Student: The target is a bacterial ACT domain-containing protein.

Target sequence: MPIHKQLSVFLANRPGLLARVCSVLSESNVNVLALSVHDTVDTAVVRLVLDDPMKGLLLLEREDFHVTEQEVVVLGVDNRPGILARIAQHLGRADINIEYAYCTAGKNQTSGCIVLKTGEPERALECLREFEFG

Starting minibinder sequence: NRSDEAISEEQQQDLIDFARELVDLGNTPREVSANFFDDDGRLHSSFTVRIDPDDPSRLTPSAAVVN

Tutor: All structures and binding effects here are computed predictions, so experiments might show something different.

Student: The first mutant carries F18P and E21T in the binder's first helix. F18 rests against the target's L84, A88 and I114, while E21 touches A88 and hydrogen-bonds to Q89. Does the pair weaken or strengthen association?

Tutor: It greatly weakens the predicted association, and no reliable bound arrangement emerges. Proline probably disrupts the helix while removing a large hydrophobic contact, though threonine may contribute too. The starting design remains the parent, the best design so far, from which each mutant is made.

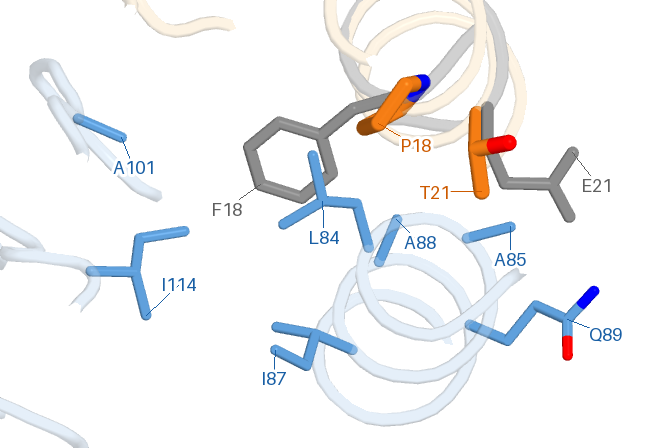
F18P and E21T laid onto the parent's pose near target L84, A88, Q89 and I114, with old side chains gray, new ones orange and target residues blue. Throughout, dashed lines are the polar contacts of just the one model drawn; the text counts only contacts that most of the models share.

Student: Binder R30 pairs its backbone with target E99 and sits near the like-charged R47. Binder N35, in the first strand, hydrogen-bonds to the backbone of target L35, C103 and A105. Any binding penalty from R30P with N35D?

Tutor: Yes, a predicted penalty, and the binder's placement becomes uncertain. Proline has no backbone NH to donate, and aspartate lacks asparagine's side-chain donor, so either could upset the pairing. The parent stays.

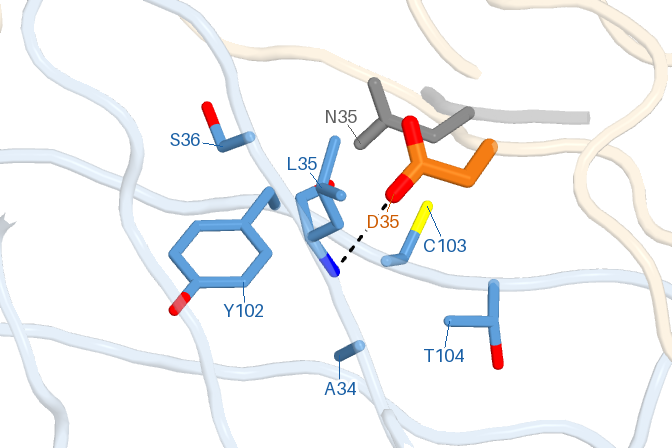
N35D beside target L35, S36 and C103.

Student: Binder P29, in a loop, lies against target I98, and F36, in the first strand, against target A105 and G106. Would you expect P29V with F36W to help engagement?

Tutor: No, predicted engagement is about the same, so neither is kept. V29 makes a backbone hydrogen bond to target I98 and W36 also reaches K107, but binder N27 loses contacts. The gains and losses may cancel.

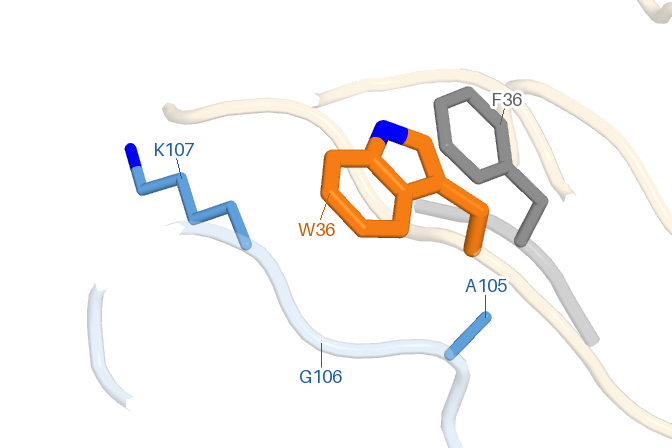
F36W beside target A105, G106 and K107.

Student: F36L alone replaces that same ring lying against target A105 and G106. Is association weaker or stronger?

Tutor: Much stronger in the prediction, and this mutant becomes the parent. Leucine still touches target A105 but adds no contact, so the contacts don't explain the gain. Perhaps a smaller, nonaromatic side chain fits more easily beside the target's strand.

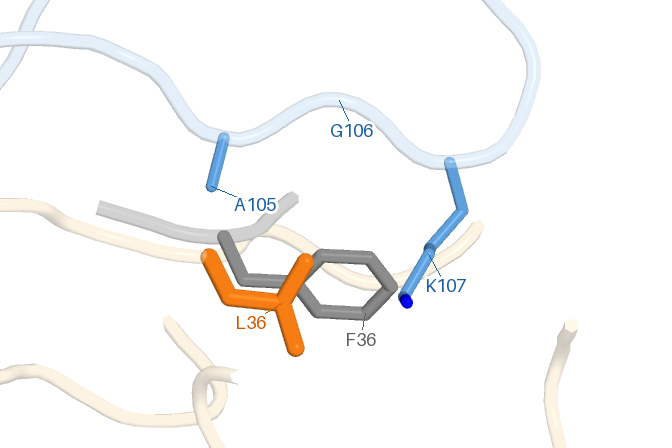
F36L beside target A105, G106 and K107.

Student: On the binder's helix, F18 touches target L84, A88 and I114, E21 touches A88, and L25 touches Q89 and G92. In the following loop, N27 hydrogen-bonds to the backbone of target I96 and I98. Any penalty from F18L, E21N, L25F and N27M together?

Tutor: Yes, a large computed penalty, with no dependable pose, so they are dropped. Reshaping so much of the helix face while removing the loop's amide plausibly spoils the fit, but no single mutation can be blamed.

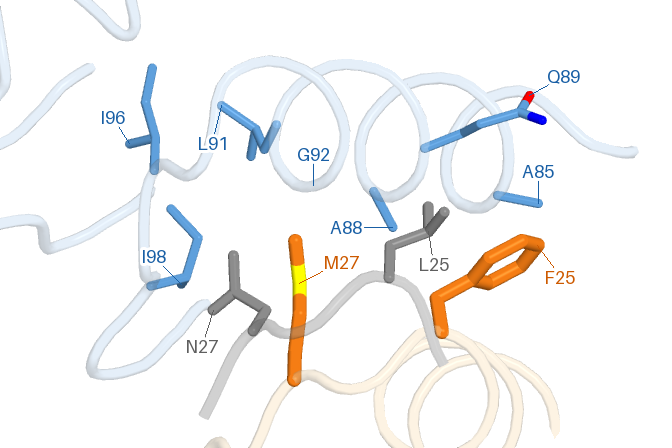
N27M and L25F near target Q89, G92, I96 and I98.

Student: The binder's helix residue L22 sits against target A88. Should L22F help it engage?

Tutor: No, it is predicted to hinder engagement severely, and leucine stays. The ring touches target A88, L91 and I98, but binder T28 loses its hydrogen bonds to target N97. The extra bulk may displace the neighboring loop, so more contact need not mean a better fit.

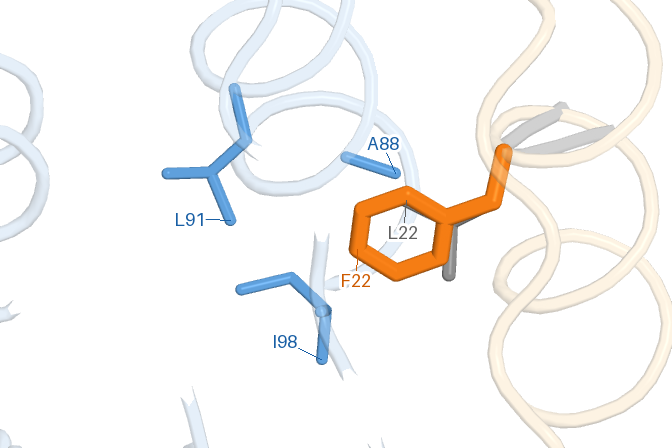
L22F among target A88, L91 and I98.

Student: In the binder's helix, L15 grazes target C103 and E21 touches A88. Its strand residues H44 and A64 have no steady target contact. Do L15I, E21I, H44L and A64R weaken or strengthen association?

Tutor: They strengthen it in the model, and all four enter the parent. I21 spreads over target A85, A88 and Q89, R64 forms a salt bridge with target D39, and binder F18 gains target A101. I15 only skims the surface, and L44 makes no lasting contact. The hydrophobic patch and the charge pair are likely contributors, though neither is isolated.

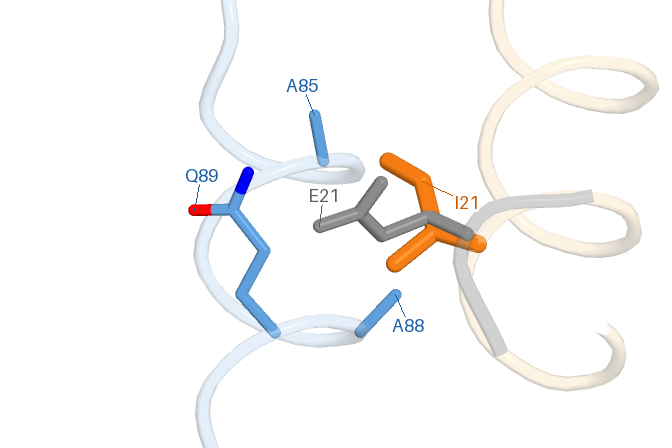
E21I against target A85, A88 and Q89.

Student: In the binder's loop, N27 hydrogen-bonds to the backbone of target I96 and I98, and T28 to target N97. Is there a cost to N27I with T28N?

Tutor: None is predicted, and no bonus either, so the parent stands. I27 lies along target D95 through I98, while N28 just brushes I98. New packing may make up for the lost hydrogen bonds.

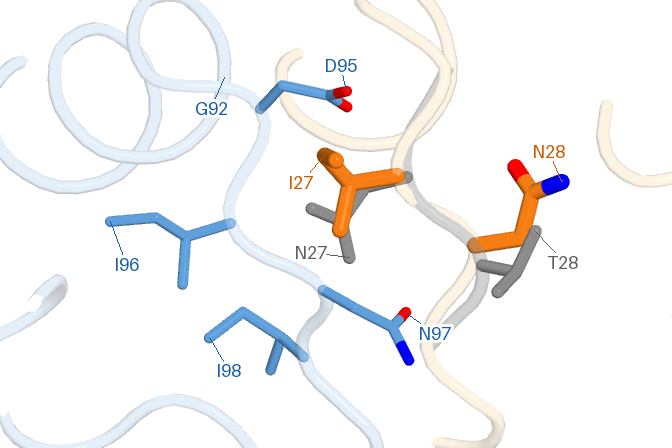
N27I and T28N near target D95, I96, N97 and I98.

Student: D4, in a loop near the binder's N-terminus, has no regular partner on the target. Would you expect D4A to help?

Tutor: No, modelled engagement seems unaffected, and D4 stays. Alanine finds no partner either, which suggests that this position matters little to the interface.

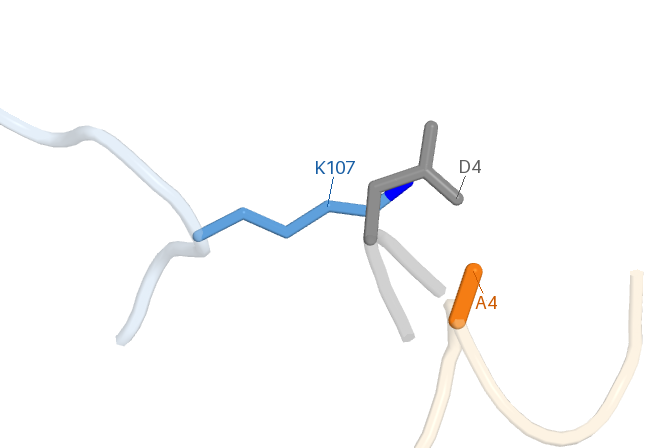
D4A shown with target K107.

Student: Binder L22 touches target A88, while A34, in the binder's first strand, only just reaches target C103. Does L22D with A34W loosen or tighten association?

Tutor: It loosens the predicted association sharply, leaving no trustworthy pose, and the parent is unchanged. Aspartate brings a charge to a hydrophobic patch, and tryptophan may be too large for alanine's space. Either could be responsible.

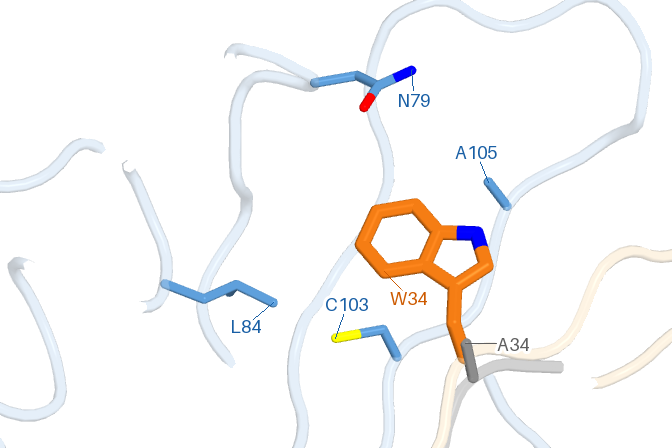
A34W near target L84, C103 and A105.

Student: On the binder's first strand, E31 forms a salt bridge with target R47 and a hydrogen bond with H38. The N35 side chain bonds to the backbone of target L35 and C103. Any penalty from E31S with N35L?

Tutor: Yes, a heavy one in the prediction, so neither is kept. Both positions retain their backbone pairing, and the new leucine touches target L35, S36 and Y102, but those polar side-chain interactions vanish. Packing apparently cannot replace them, though the two losses can't be separated.

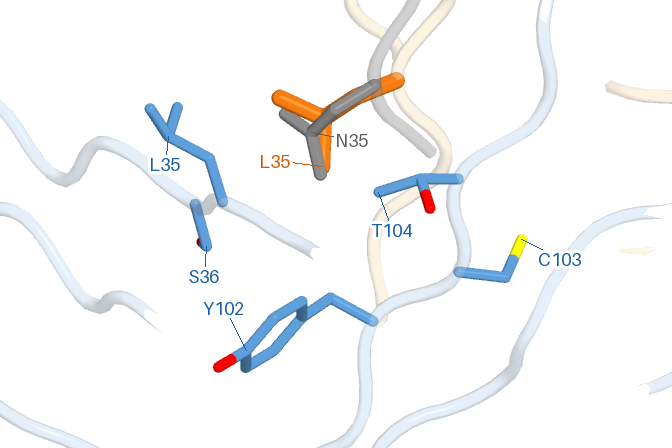
N35L beside target L35, S36, Y102 and C103.

Student: Binder I21 covers A85, A88 and Q89 on the target's helix. Would I21Y help engagement?

Tutor: No, it is expected to hinder it, so isoleucine stays. Tyrosine reaches target L84 but leaves Q89. Binder F18 also loses target A101, L25 loses G92, and the N35 side chain loses its bond to C103. The larger ring may nudge the binder out of position.

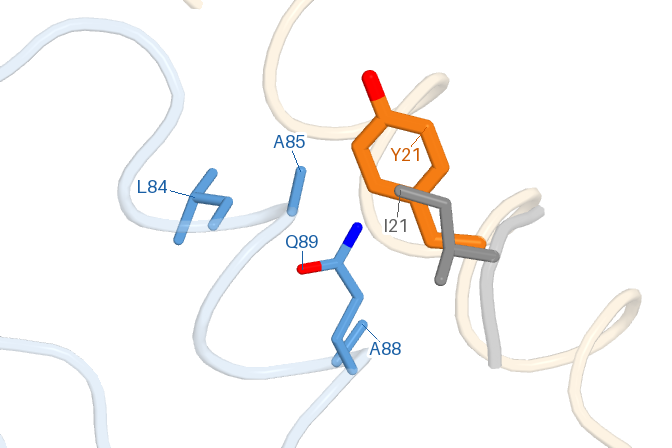
I21Y against target L84, A85, A88 and Q89.

Student: Binder L22 contacts target A88, and binder L36 contacts target A105. Do L22N and L36Q weaken or strengthen association?

Tutor: Neither, by prediction, and the parent carries on. N22 only grazes target A88 and I98, while Q36 lies against A105 and G106. Neither position seems to require a hydrophobic side chain, so avoiding bulky rings may matter more.

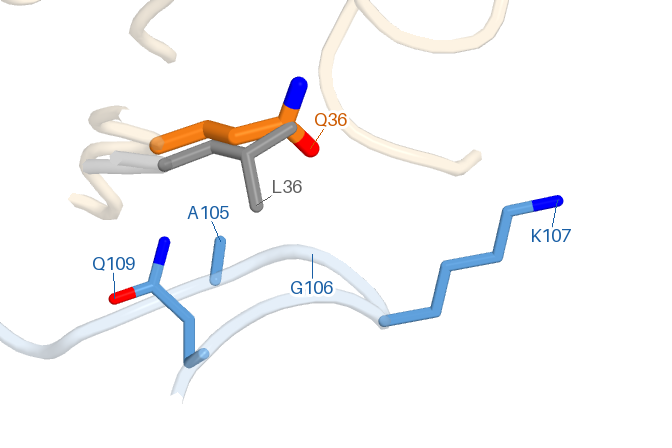
L36Q beside target A105, G106 and K107.

Student: S33, in the binder's first strand, pairs its backbone with target A101 and C103. Any binding penalty from S33T?

Tutor: No computed penalty, and no benefit, so serine stays. Threonine makes the same backbone hydrogen bonds, which is probably why its extra methyl group changes little.

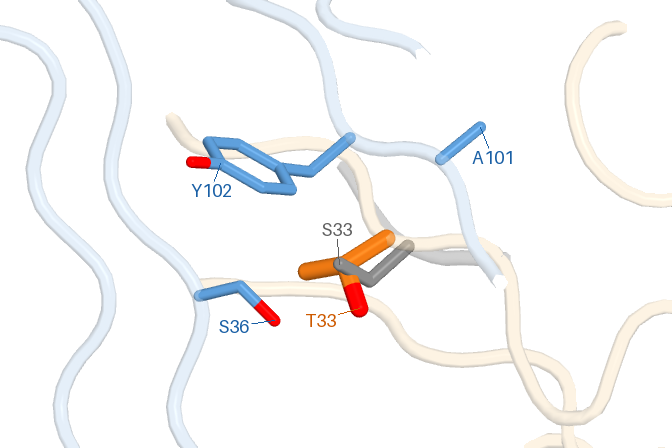
S33T near target S36, A101 and Y102.

Student: Suppose S33T comes with N27F, R42N and L59I. Binder N27 bonds to the backbone of target I96 and I98, loop residue R42 skims target C22, S23 and S26, and strand residue L59 has no steady contact. Should this set help?

Tutor: No, it should badly hinder modelled engagement, and it is set aside. F27 touches target G92 and D95 through N97 without asparagine's hydrogen bonds, and binder T28 loses its backbone bond to N97. T33 adds contact with target Y102, while N42 and I59 have no steady partners. S33T was neutral alone and isoleucine was tolerated at 27, so the ring's bulk is a reasonable suspect, though unproven.

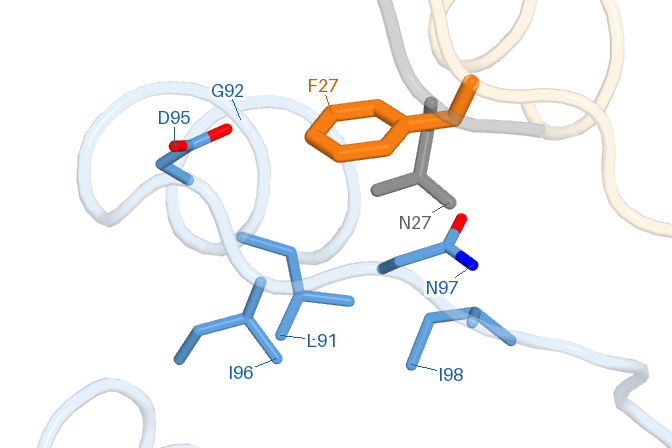
N27F near target G92, D95, I96 and N97.

Student: In the binder's loops, P29 now lightly touches target I98 and E99, and D38 has no stable contact. Does P29N with D38Q weaken or strengthen association?

Tutor: It weakens it greatly in the prediction, so the parent holds. N29 gains hydrogen bonds to the backbone of target I98, and Q38 brushes K107, which doesn't explain the drop. Lost proline rigidity is also a doubtful explanation, since the mutant with valine there fared no worse than its parent.

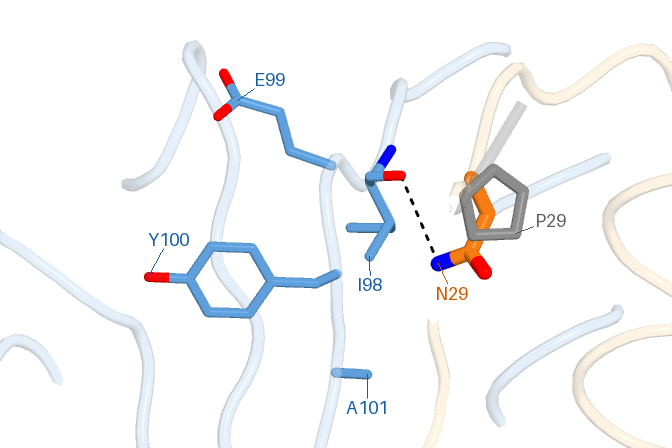
P29N beside target I98, E99 and Y100.

Student: F37, in the binder's first strand, rests on target V32, A34, L35 and T104. R50, in its second strand, grazes target H38. Any penalty from F37I with R50T?

Tutor: None; it's a predicted bonus, and both join the parent. I37 keeps target T104 and makes backbone hydrogen bonds with A105 and K107. Binder L36 shifts from target A105 to K107, and T50 has no steady contact. Isoleucine favors strands and may extend the pairing, though removing the arginine could also help.

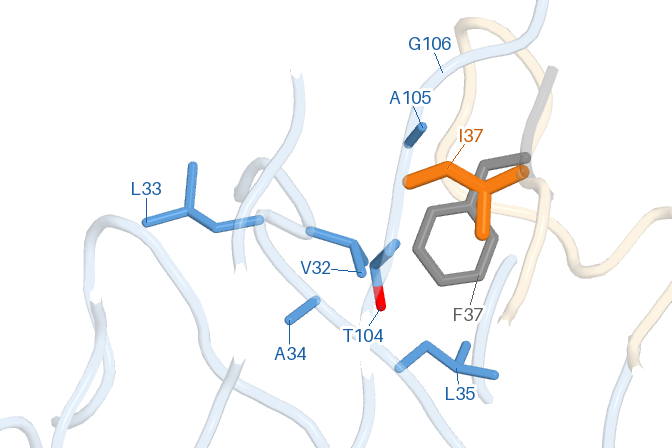
F37I near target V32, L35, T104 and A105.

Student: Binder I21 covers target A85, A88 and Q89, N27 bonds to the backbone of target I96 and I98, and R64 pairs with target D39. Binder S45, in the second strand, has no steady contact. Would I21A, N27Q, S45A and R64A help engagement?

Tutor: No, they are predicted to hinder it and aren't kept. Q27 preserves asparagine's bonds and A45 still has no partner, but A21 scarcely reaches target A88, the salt bridge disappears, and binder T28 loses its bonds to target N97. Any of those losses could contribute.

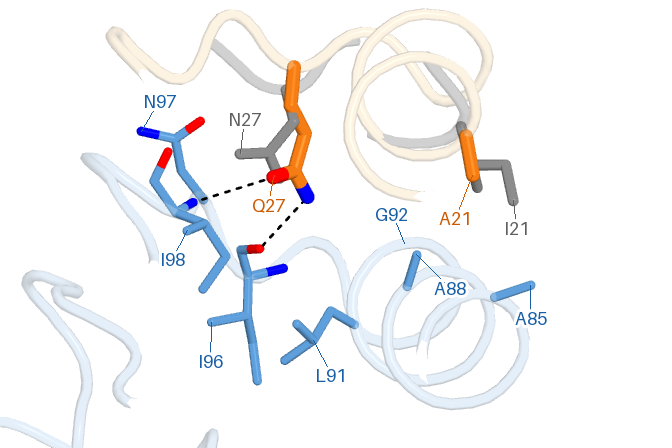
N27Q and I21A near target A85, A88, I96, N97 and I98.

Student: Which design comes out best overall?

Tutor: The parent carrying L15I, E21I, F36L, F37I, H44L, R50T and A64R. It is predicted to bind far better than the start, with a confidently modelled interface.

Its sequence: NRSDEAISEEQQQDIIDFARILVDLGNTPREVSANLIDDDGRLLSSFTVTIDPDDPSRLTPSARVVN

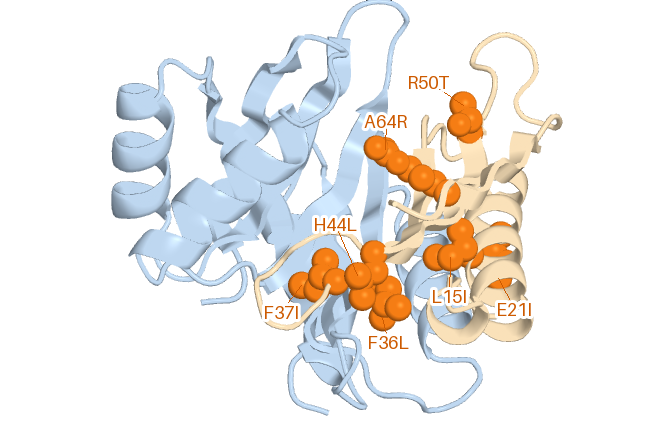
The whole final complex, with the target pale blue, the binder pale orange and side chains that differ from the start as orange spheres.

Student: So what does this target want from a binder?

Tutor: The predictions favor a binder strand whose backbone, at positions 30, 31, 33, 35 and 37, pairs along target E99 to K107. Polar side chains support it, with E31 meeting target H38 and R47, and N35 bonding to the target's backbone. Position 36 does best without an aromatic ring, leucine giving the clearest single gain, and isoleucine suits 37, at least alongside T50.

They also favor a hydrophobic helix face, with binder F18, I21, L22 and L25 against the target's helix from L84 to G92. Binder N27 and T28 hydrogen-bond to target I96 through I98, although isoleucine packing seems an adequate substitute, and R64 offers a positive charge to target D39.

Avoid aromatic bulk at binder positions 21 and 22. On the less certain evidence of combined mutations, also avoid large rings at 27 and 34, a negative charge at 22, proline at 18 or 30, and losing the polar interactions of E31 and N35.